# Designing a nanobody against a plasmid stabilization protein

The target is a plasmid stabilization protein from Sphingobacteriaceae.

Target sequence: MDYGLYFLDEVKSDIREAKDLYKTQKPGLEKRFAQEIKKSILKLQNHPKSYEIRYKNIRSVFTEVFPYAIHFFIDDKLKQVVIIAILHQSRNQNINQDR

Starting nanobody, numbered sequentially: QVQLQESGGGLVQAGGSLRLSCAASGGTFSRLGMGWFRQAPGKEREFVAASSSSGGSTYYADSVRGRFTISRDNAKNTVYLEMNSLKPEDTAVYYCAADRVELQDPDEEDSYDFWGQGTQVTVSS

The two are predicted to dock like this:
């Protein structure tokens, strides 16, 4: 059962910022980062309710290769996974979780 | 698993027109971002055109803007590339590609998860 995907505009900025950072560190690393994020999104799209709720209706999944977390909620009426943030788990998760 | 099949390629004289089709099966076509890429002999594959899944946005490489038009028909699960004013430098294998997530820019090759086998377009002078 596939849920639809919806991204808040801020998420595309999140990805662009991370890709820029990794490309500066090592050309090619940004492509690997984007690929791993996409894999995680496709995986969570299949069984989004299997991921733990952290705050209200927000769920999180941590990516395996890169230290990032994908934050989302499920809109059951629209059958959509709504991605609200993709953030570095050690820095941005602590700061932005209060928001 | 999405499968893509291009058709409509062939030999055409410079200044001519050609319409490529890409039929998609498997998955939900209306949720796919669709793109066209091309690869000339000895060159890297390059972006040509893309259409967002919502149908609201189209994108074109500068080299084809104004000459090529991407369109989609969700009822037929098909994306089209209408190519007009063809030039010898448009000679290439044209590939259809699909993006399930649409997280990245549509002109990046690594944005696309599924690829067709390609169809040859040859433009003679």
């Amino acid at each position: 059962m596939d849920y639809g995907l919806y991204f808040l505009d801020e998420v595309k900025s999140d990805i662009r910022e991370a890709k820029d950072l990794y490309k500066t560190q090592k050309p090619g690393l940004e492509k690997r980062f984007a690929q791993e994020i996409k894999k995680s999104i496709l995986k969570l799209q299949n069984h989004p309710k299997s991921y733990e709720i952290r705050y209200k209706n927000i769920r999180s999944v941590f990516t395996e290769v890169f230290p990032y977390a994908i934050h989302f909620f499920i809109d059951d009426k629209l059958k959509q996974v709504v991605i609200i943030a993709i953030l570095h788990q050690s820095r941005n998760q602590n700061i932005n979780q209060d928001r | 698993q999405v499968q893509l099949q291009e058709s409509g390629g062939g030999l055409v004289q410079a200044g001519g027109s050609l319409r490529l089709s890409c039929a998609a099966s498997g998955g939900t076509f209306s949720r796919l971002g669709m793109g066209w890429f091309r690869q000339a002999p000895g060159k890297e594959r390059e972006f040509v055109a893309a259409s967002s899944s919502s149908g609201g946005s189209t994108y074109y490489a500068d080299s084809v803007r104004g000459r090529f038009t991407i369109s989609r028909d969700n009822a037929k699960n098909t994306v089209y590339l209408e190519m007009n004013s063809l030039k010898p430098e448009d000679t290439a294998v044209y590939y259809c590609a699909a993006d399930r997530v649409e997280l990245q820019d549509p002109d990046e090759e690594d944005s696309y998860d599924f690829w067709g086998q390609g169809t040859q377009v040859t433009v003679s002078s």

Every structure and binding effect described here is a computer prediction, not a measurement.

## CDR3 and the target's helices

What do E102H and Q104E do together in the binder's CDR3, where E102 grazes target K12 and Q104 hydrogen-bonds to target K19?

Prediction: The candidate scores far below the starting design, which remains the current lead. No reliable binding pose emerges, and either replacement could be responsible.

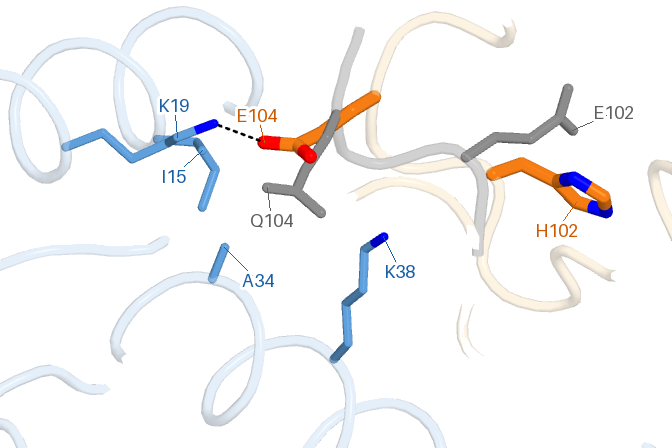
Q104E and E102H near target I15, K19, A34 and K38, with old side chains gray, new ones orange and target residues blue. Only one of the repeated predictions is pictured each time, with dashes for its possible hydrogen bonds; the text goes by what most predictions agree on, which may be fewer bonds.

Binder V101 nestles against target F7, K38, I41 and L42. What happens with V101K?

Prediction: Computed binding drops sharply. The model cannot place the binder with confidence, probably because lysine brings a charge into a largely hydrophobic patch, beside the target's own positive K38.

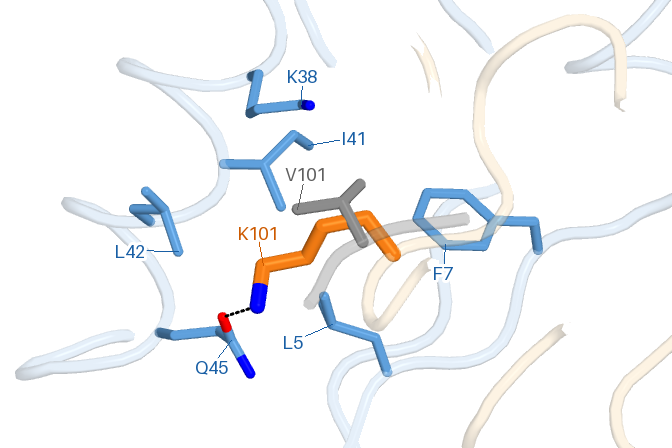
V101K with target F7, K38, I41 and L42.

How does Y112M fare, given that binder Y112 only brushes target K38?

Prediction: Computed binding is about the same, and the replacement is not kept. Methionine makes equally faint contact, suggesting a peripheral position, though binder Q104 loses its hydrogen bond to target K19.

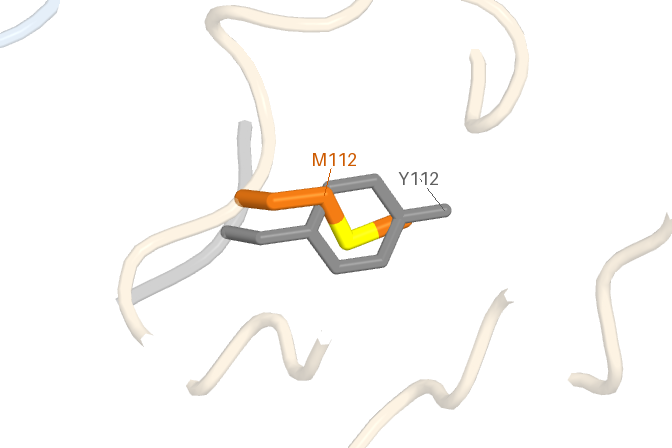
Y112M, with no target residue close enough to show.

Binder R100 rests on target L42, while binder D110 lightly touches target K31 and K38. What follows from R100W with D110Y?

Prediction: The effect is strongly negative, leaving no dependable pose. Tryptophan may be too bulky, or the loss of an acid near lysines may be costly.

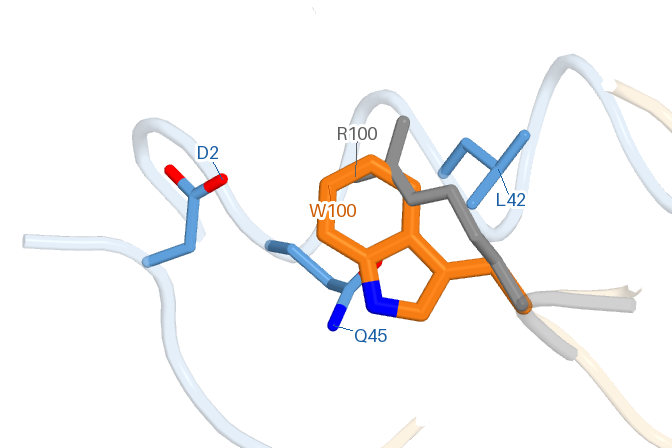
R100W with target D2, L42 and Q45.

What about D99E with Q104E, where binder D99 forms a salt bridge with target K38 and binder Q104 hydrogen-bonds to target K19?

Prediction: This candidate outperforms the start in silico and becomes the current lead. E104 forms salt bridges with target K19 and K38 and packs against A34 and K38, while E99 only skims K38. Binder L103 gains packing on target I37 and K38, and binder D110 pairs with target K31, though binder D113 loses its bridge to K38. An acid between lysines plausibly helps, which casts suspicion on E102H in the earlier pairing.

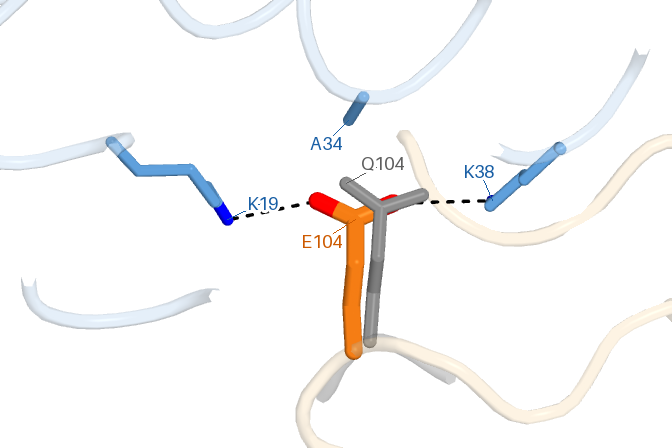
Q104E with target K19, A34 and K38.

Binder E104 now links target K19 and K38. What does E104A do?

Prediction: It is expected to reduce affinity greatly. Alanine holds no steady contact, and the return of binder D113's bridge to target K38 does not compensate. This supports a real role for the glutamate.

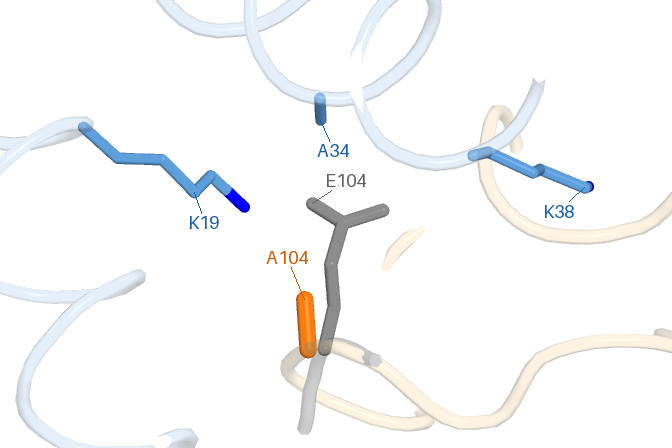
E104A with target K19, A34 and K38.

Binder E102 makes only glancing contact with target F7 and K12. How does E102Q compare?

Prediction: The candidate scores below the current lead. Glutamine has no lasting target contact. Since it is similar in size but neutral, longer-range attraction to the target's positive charges may be what is lost.

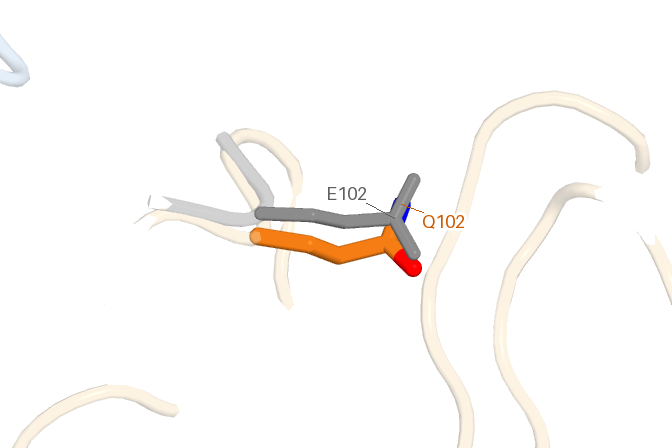
E102Q, with no target residue near enough to draw.

## The target's N-terminus and hydrophobic patch

In CDR1, binder R31 hydrogen-bonds to the backbone of target M1, D2 and Y3 and packs on the latter two. Binder E99 skims target K38. What comes of R31H with E99D?

Prediction: Computed binding goes down steeply. H31 merely grazes target D2, Y3 and Q45. D99 regains its bridge to target K38, but binder L103 loses packing on target I37 and K38, and binder D105 loses its bridge to target R16. The loop may sit less well overall.

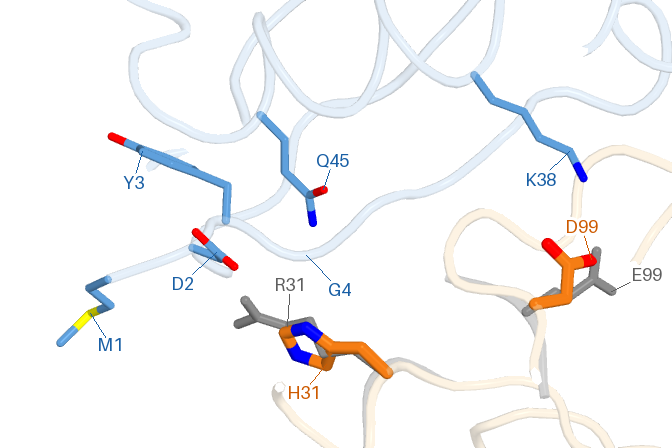
R31H and E99D with target M1, D2, Y3 and K38.

What does R100I do to a binder position that leans on target L42?

Prediction: It underperforms badly in silico, with no trustworthy pose. A hydrophobic neighbor evidently does not guarantee that isoleucine fits; its branching close to the backbone may disturb the loop.

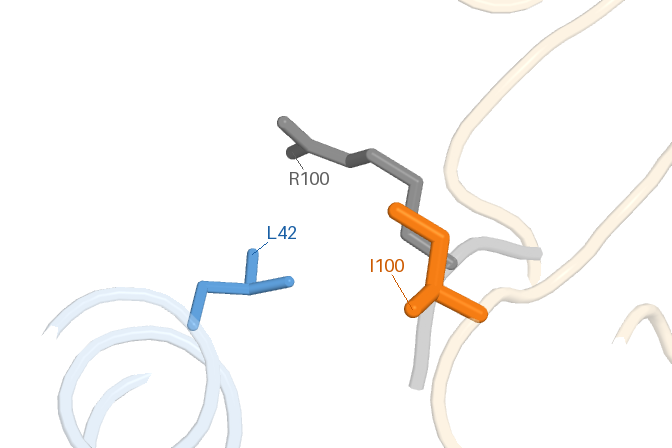
R100I beside target L42.

Binder R100 contacts target L42, and binder L103 lies against target F7, I15, I37 and K38. How do R100W and L103V fare?

Prediction: The effect is heavily negative, and the pose becomes uncertain. Valine may underfill the hydrophobic patch, but R100W also appeared in an earlier poor candidate, so the cause is unresolved.

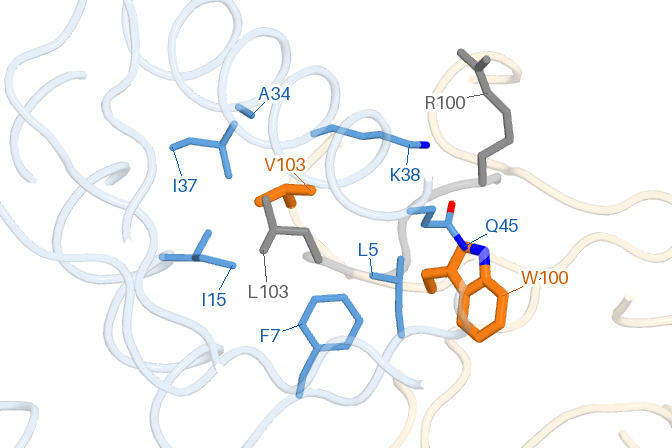
L103V and R100W with target F7, I15, I37, K38 and Q45.

What if R31H comes with D105E, where binder R31 holds the target's N-terminal backbone and binder D105 pairs with target R16?

Prediction: The candidate scores level with the current lead, which stays. H31 packs on target D2 and G4, E105 only brushes target R16, and binder V101 gains contact with target L5. Histidine can thus be tolerated, hinting that E99D contributed to the earlier drop.

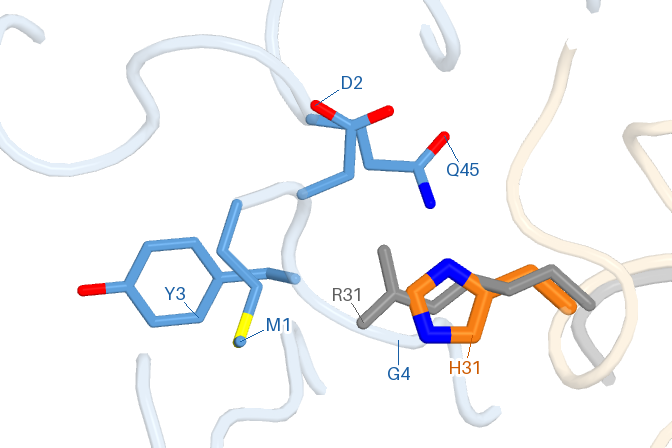
R31H with target M1, D2, Y3 and G4.

Starting from those same N-terminal and R16 contacts, what do binder replacements R31I and D105S bring?

Prediction: They are expected to reduce affinity severely. No convincing pose forms, perhaps because polar contacts to the N-terminus and the charge facing target R16 go at once.

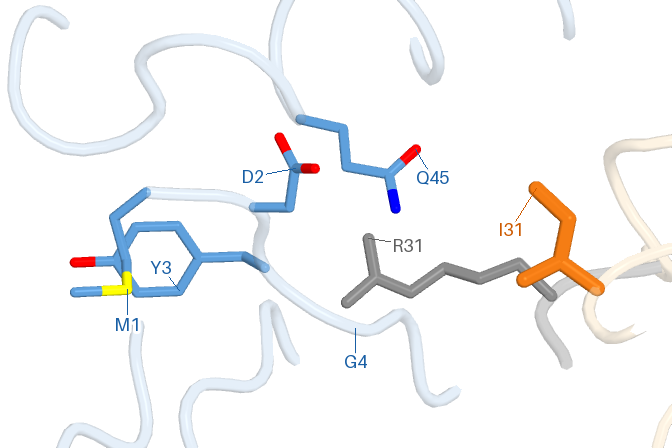
R31I with target M1, D2, Y3 and G4.

Binder L103 sits against target F7, I15, I37 and K38. What is the effect of L103F?

Prediction: Computed binding goes up, making this the current lead. Phenylalanine keeps those contacts and also reaches target A34 and I41, so the larger ring probably fills the patch better. Binder D113 regains its bridge to target K38 as binder E104 loses its hold there.

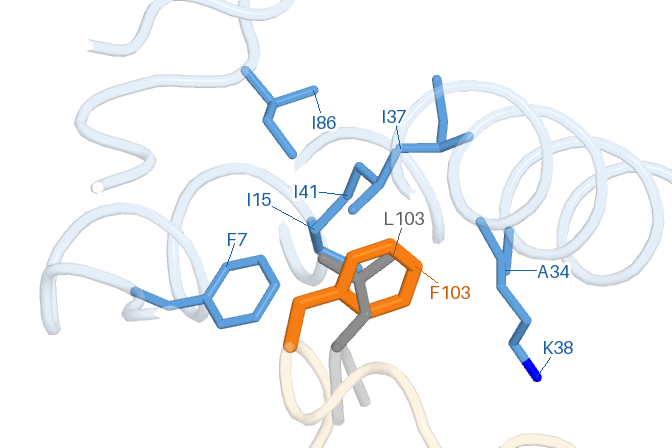
L103F with target F7, I15, A34, I37, K38 and I41.

With binder F103 in that patch and binder E102 grazing target F7 and K12, how do E102V and F103M perform?

Prediction: The candidate falls far below the current lead in silico, without a credible pose. Flexible methionine may replace the ring poorly, and valine removes a charge that already seemed useful.

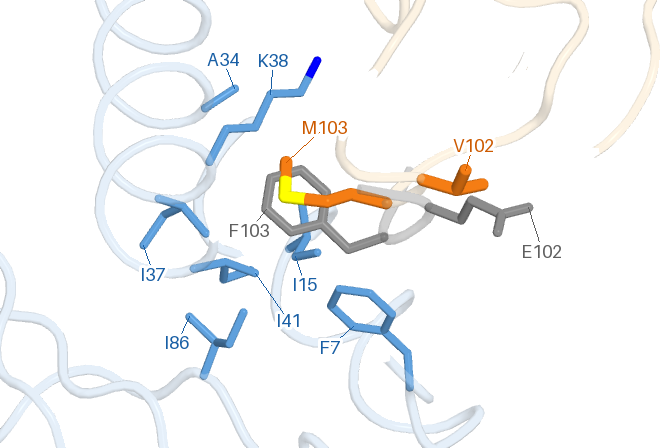
F103M and E102V with target F7, I15, I37 and I41.

## Charged residues around the patch

Binder R31 hydrogen-bonds to target D2's backbone and packs on Y3 and G4, while binder R100 meets target L42. What results from R31D with R100K?

Prediction: The effect is strongly negative, and the binder cannot be reliably placed. Aspartate could repel target D2, though lysine's share is unknown.

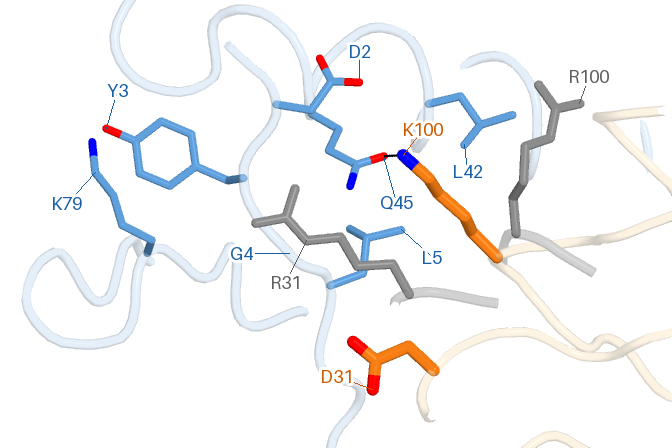
R100K and R31D with target D2, Y3, G4 and L42.

Binder D105 and D110 form salt bridges with target R16 and K31, respectively. What do D105Y and D110A do?

Prediction: Computed binding goes down substantially. Y105 packs against target K12 and R16, while A110 just grazes target K38. The new packing apparently cannot repay the lost charge pairs.

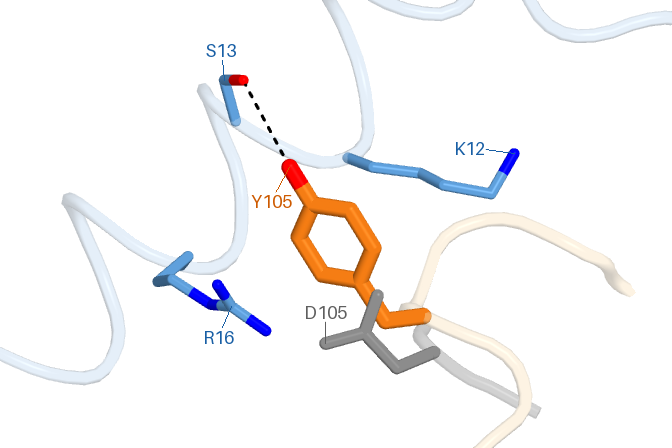
D105Y with target K12, S13 and R16.

How about R100Q with D113S, where binder R100 lies on target L42 and binder D113 pairs with target K38?

Prediction: The pair is expected to enhance affinity and is carried into the current lead. Q100 keeps the L42 contact. S113 hardly touches target K38, which binder E99 now packs against and bridges. Binder F103 trades target A34 for I86, and binder E108 loses its bridge to target K19. Shedding a positive charge may suit this lysine-rich face, but neither replacement is tested alone.

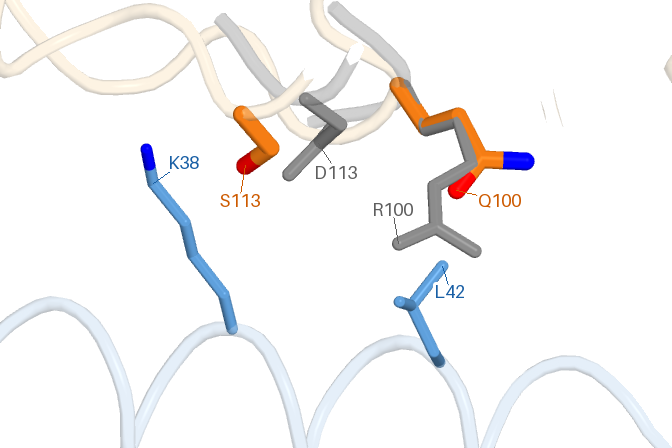
R100Q and D113S with target K38 and L42.

Binder R31 now grips target D2, salt bridge included, and binder D110 pairs with target K31. What happens with R31V and D110R?

Prediction: The candidate underperforms by a wide margin in silico. V31 makes no stable contact, and R110 hydrogen-bonds to target Q35. Despite new contacts with target L5, K19 and A34, binder Q100 leaves target L42 and binder V101 leaves I41 and L42. Losing both charge pairs probably shifts the binder.

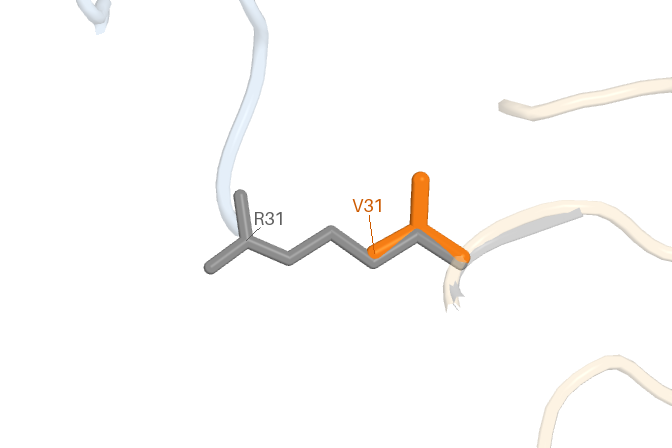
R31V, with the old binder laid onto the new pose and no target residue close enough to show.

What does E102G change, given binder E102's faint contact with target F7 and K12?

Prediction: Computed binding falls markedly. Glycine still brushes target F7, but binder F103 loses target I86 and binder D105 loses its bridge to target R16. Lost charge and a looser loop may both contribute.

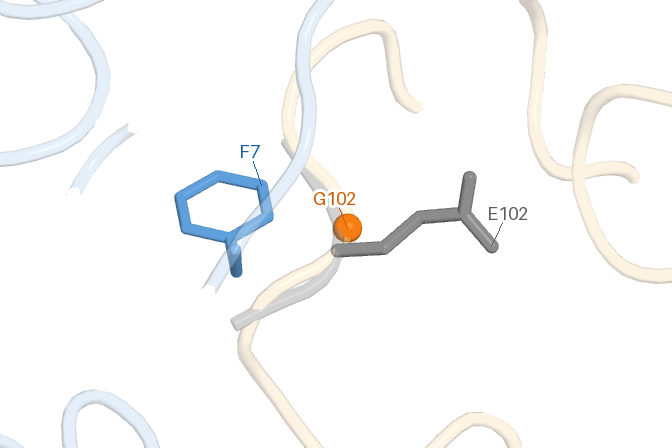
E102G beside target F7.

## The whole interface

The best design carries D99E, R100Q, L103F, Q104E and D113S, and scores far above the start with a confidently predicted interface.

Final sequence: QVQLQESGGGLVQAGGSLRLSCAASGGTFSRLGMGWFRQAPGKEREFVAASSSSGGSTYYADSVRGRFTISRDNAKNTVYLEMNSLKPEDTAVYYCAAEQVEFEDPDEEDSYSFWGQGTQVTVSS

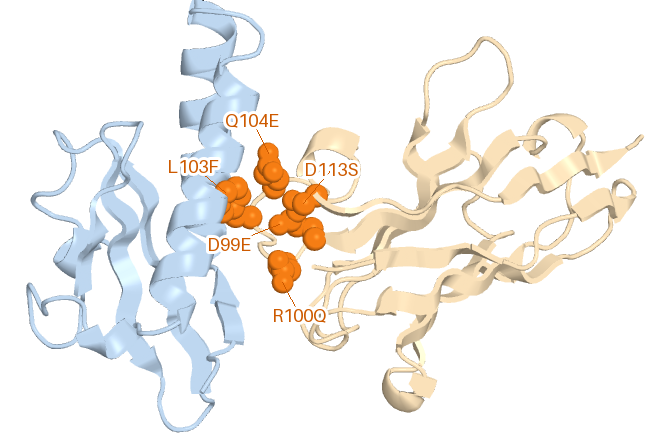
The final complex, with the target pale blue, the binder pale orange and side chains that differ from the start as orange spheres.

The predictions favor a hydrophobic center ringed by acids. Binder V101 and F103 cover target F7, I15, I37, I41, L42, I86 and the stem of K38, with an aromatic ring preferred over leucine at 103. Around them, binder E99 pairs with target K38, E104 with K19 and K38, D105 with R16, and D110 with K31, while binder S111's backbone hydrogen-bonds to K38. Glutamate is also favored at binder position 102, despite little direct contact.

At the edges, binder R31 suits target D2, with histidine tolerated in one pairing, and unbranched, neutral Q100 fits beside target L42. The predictions argue against lysine at 101, isoleucine at 100 and removing the acid at 102 or 104. On evidence from paired replacements only, they also disfavor tryptophan at 100, aliphatic or acidic residues at 31, and losing the acids at 105 and 110.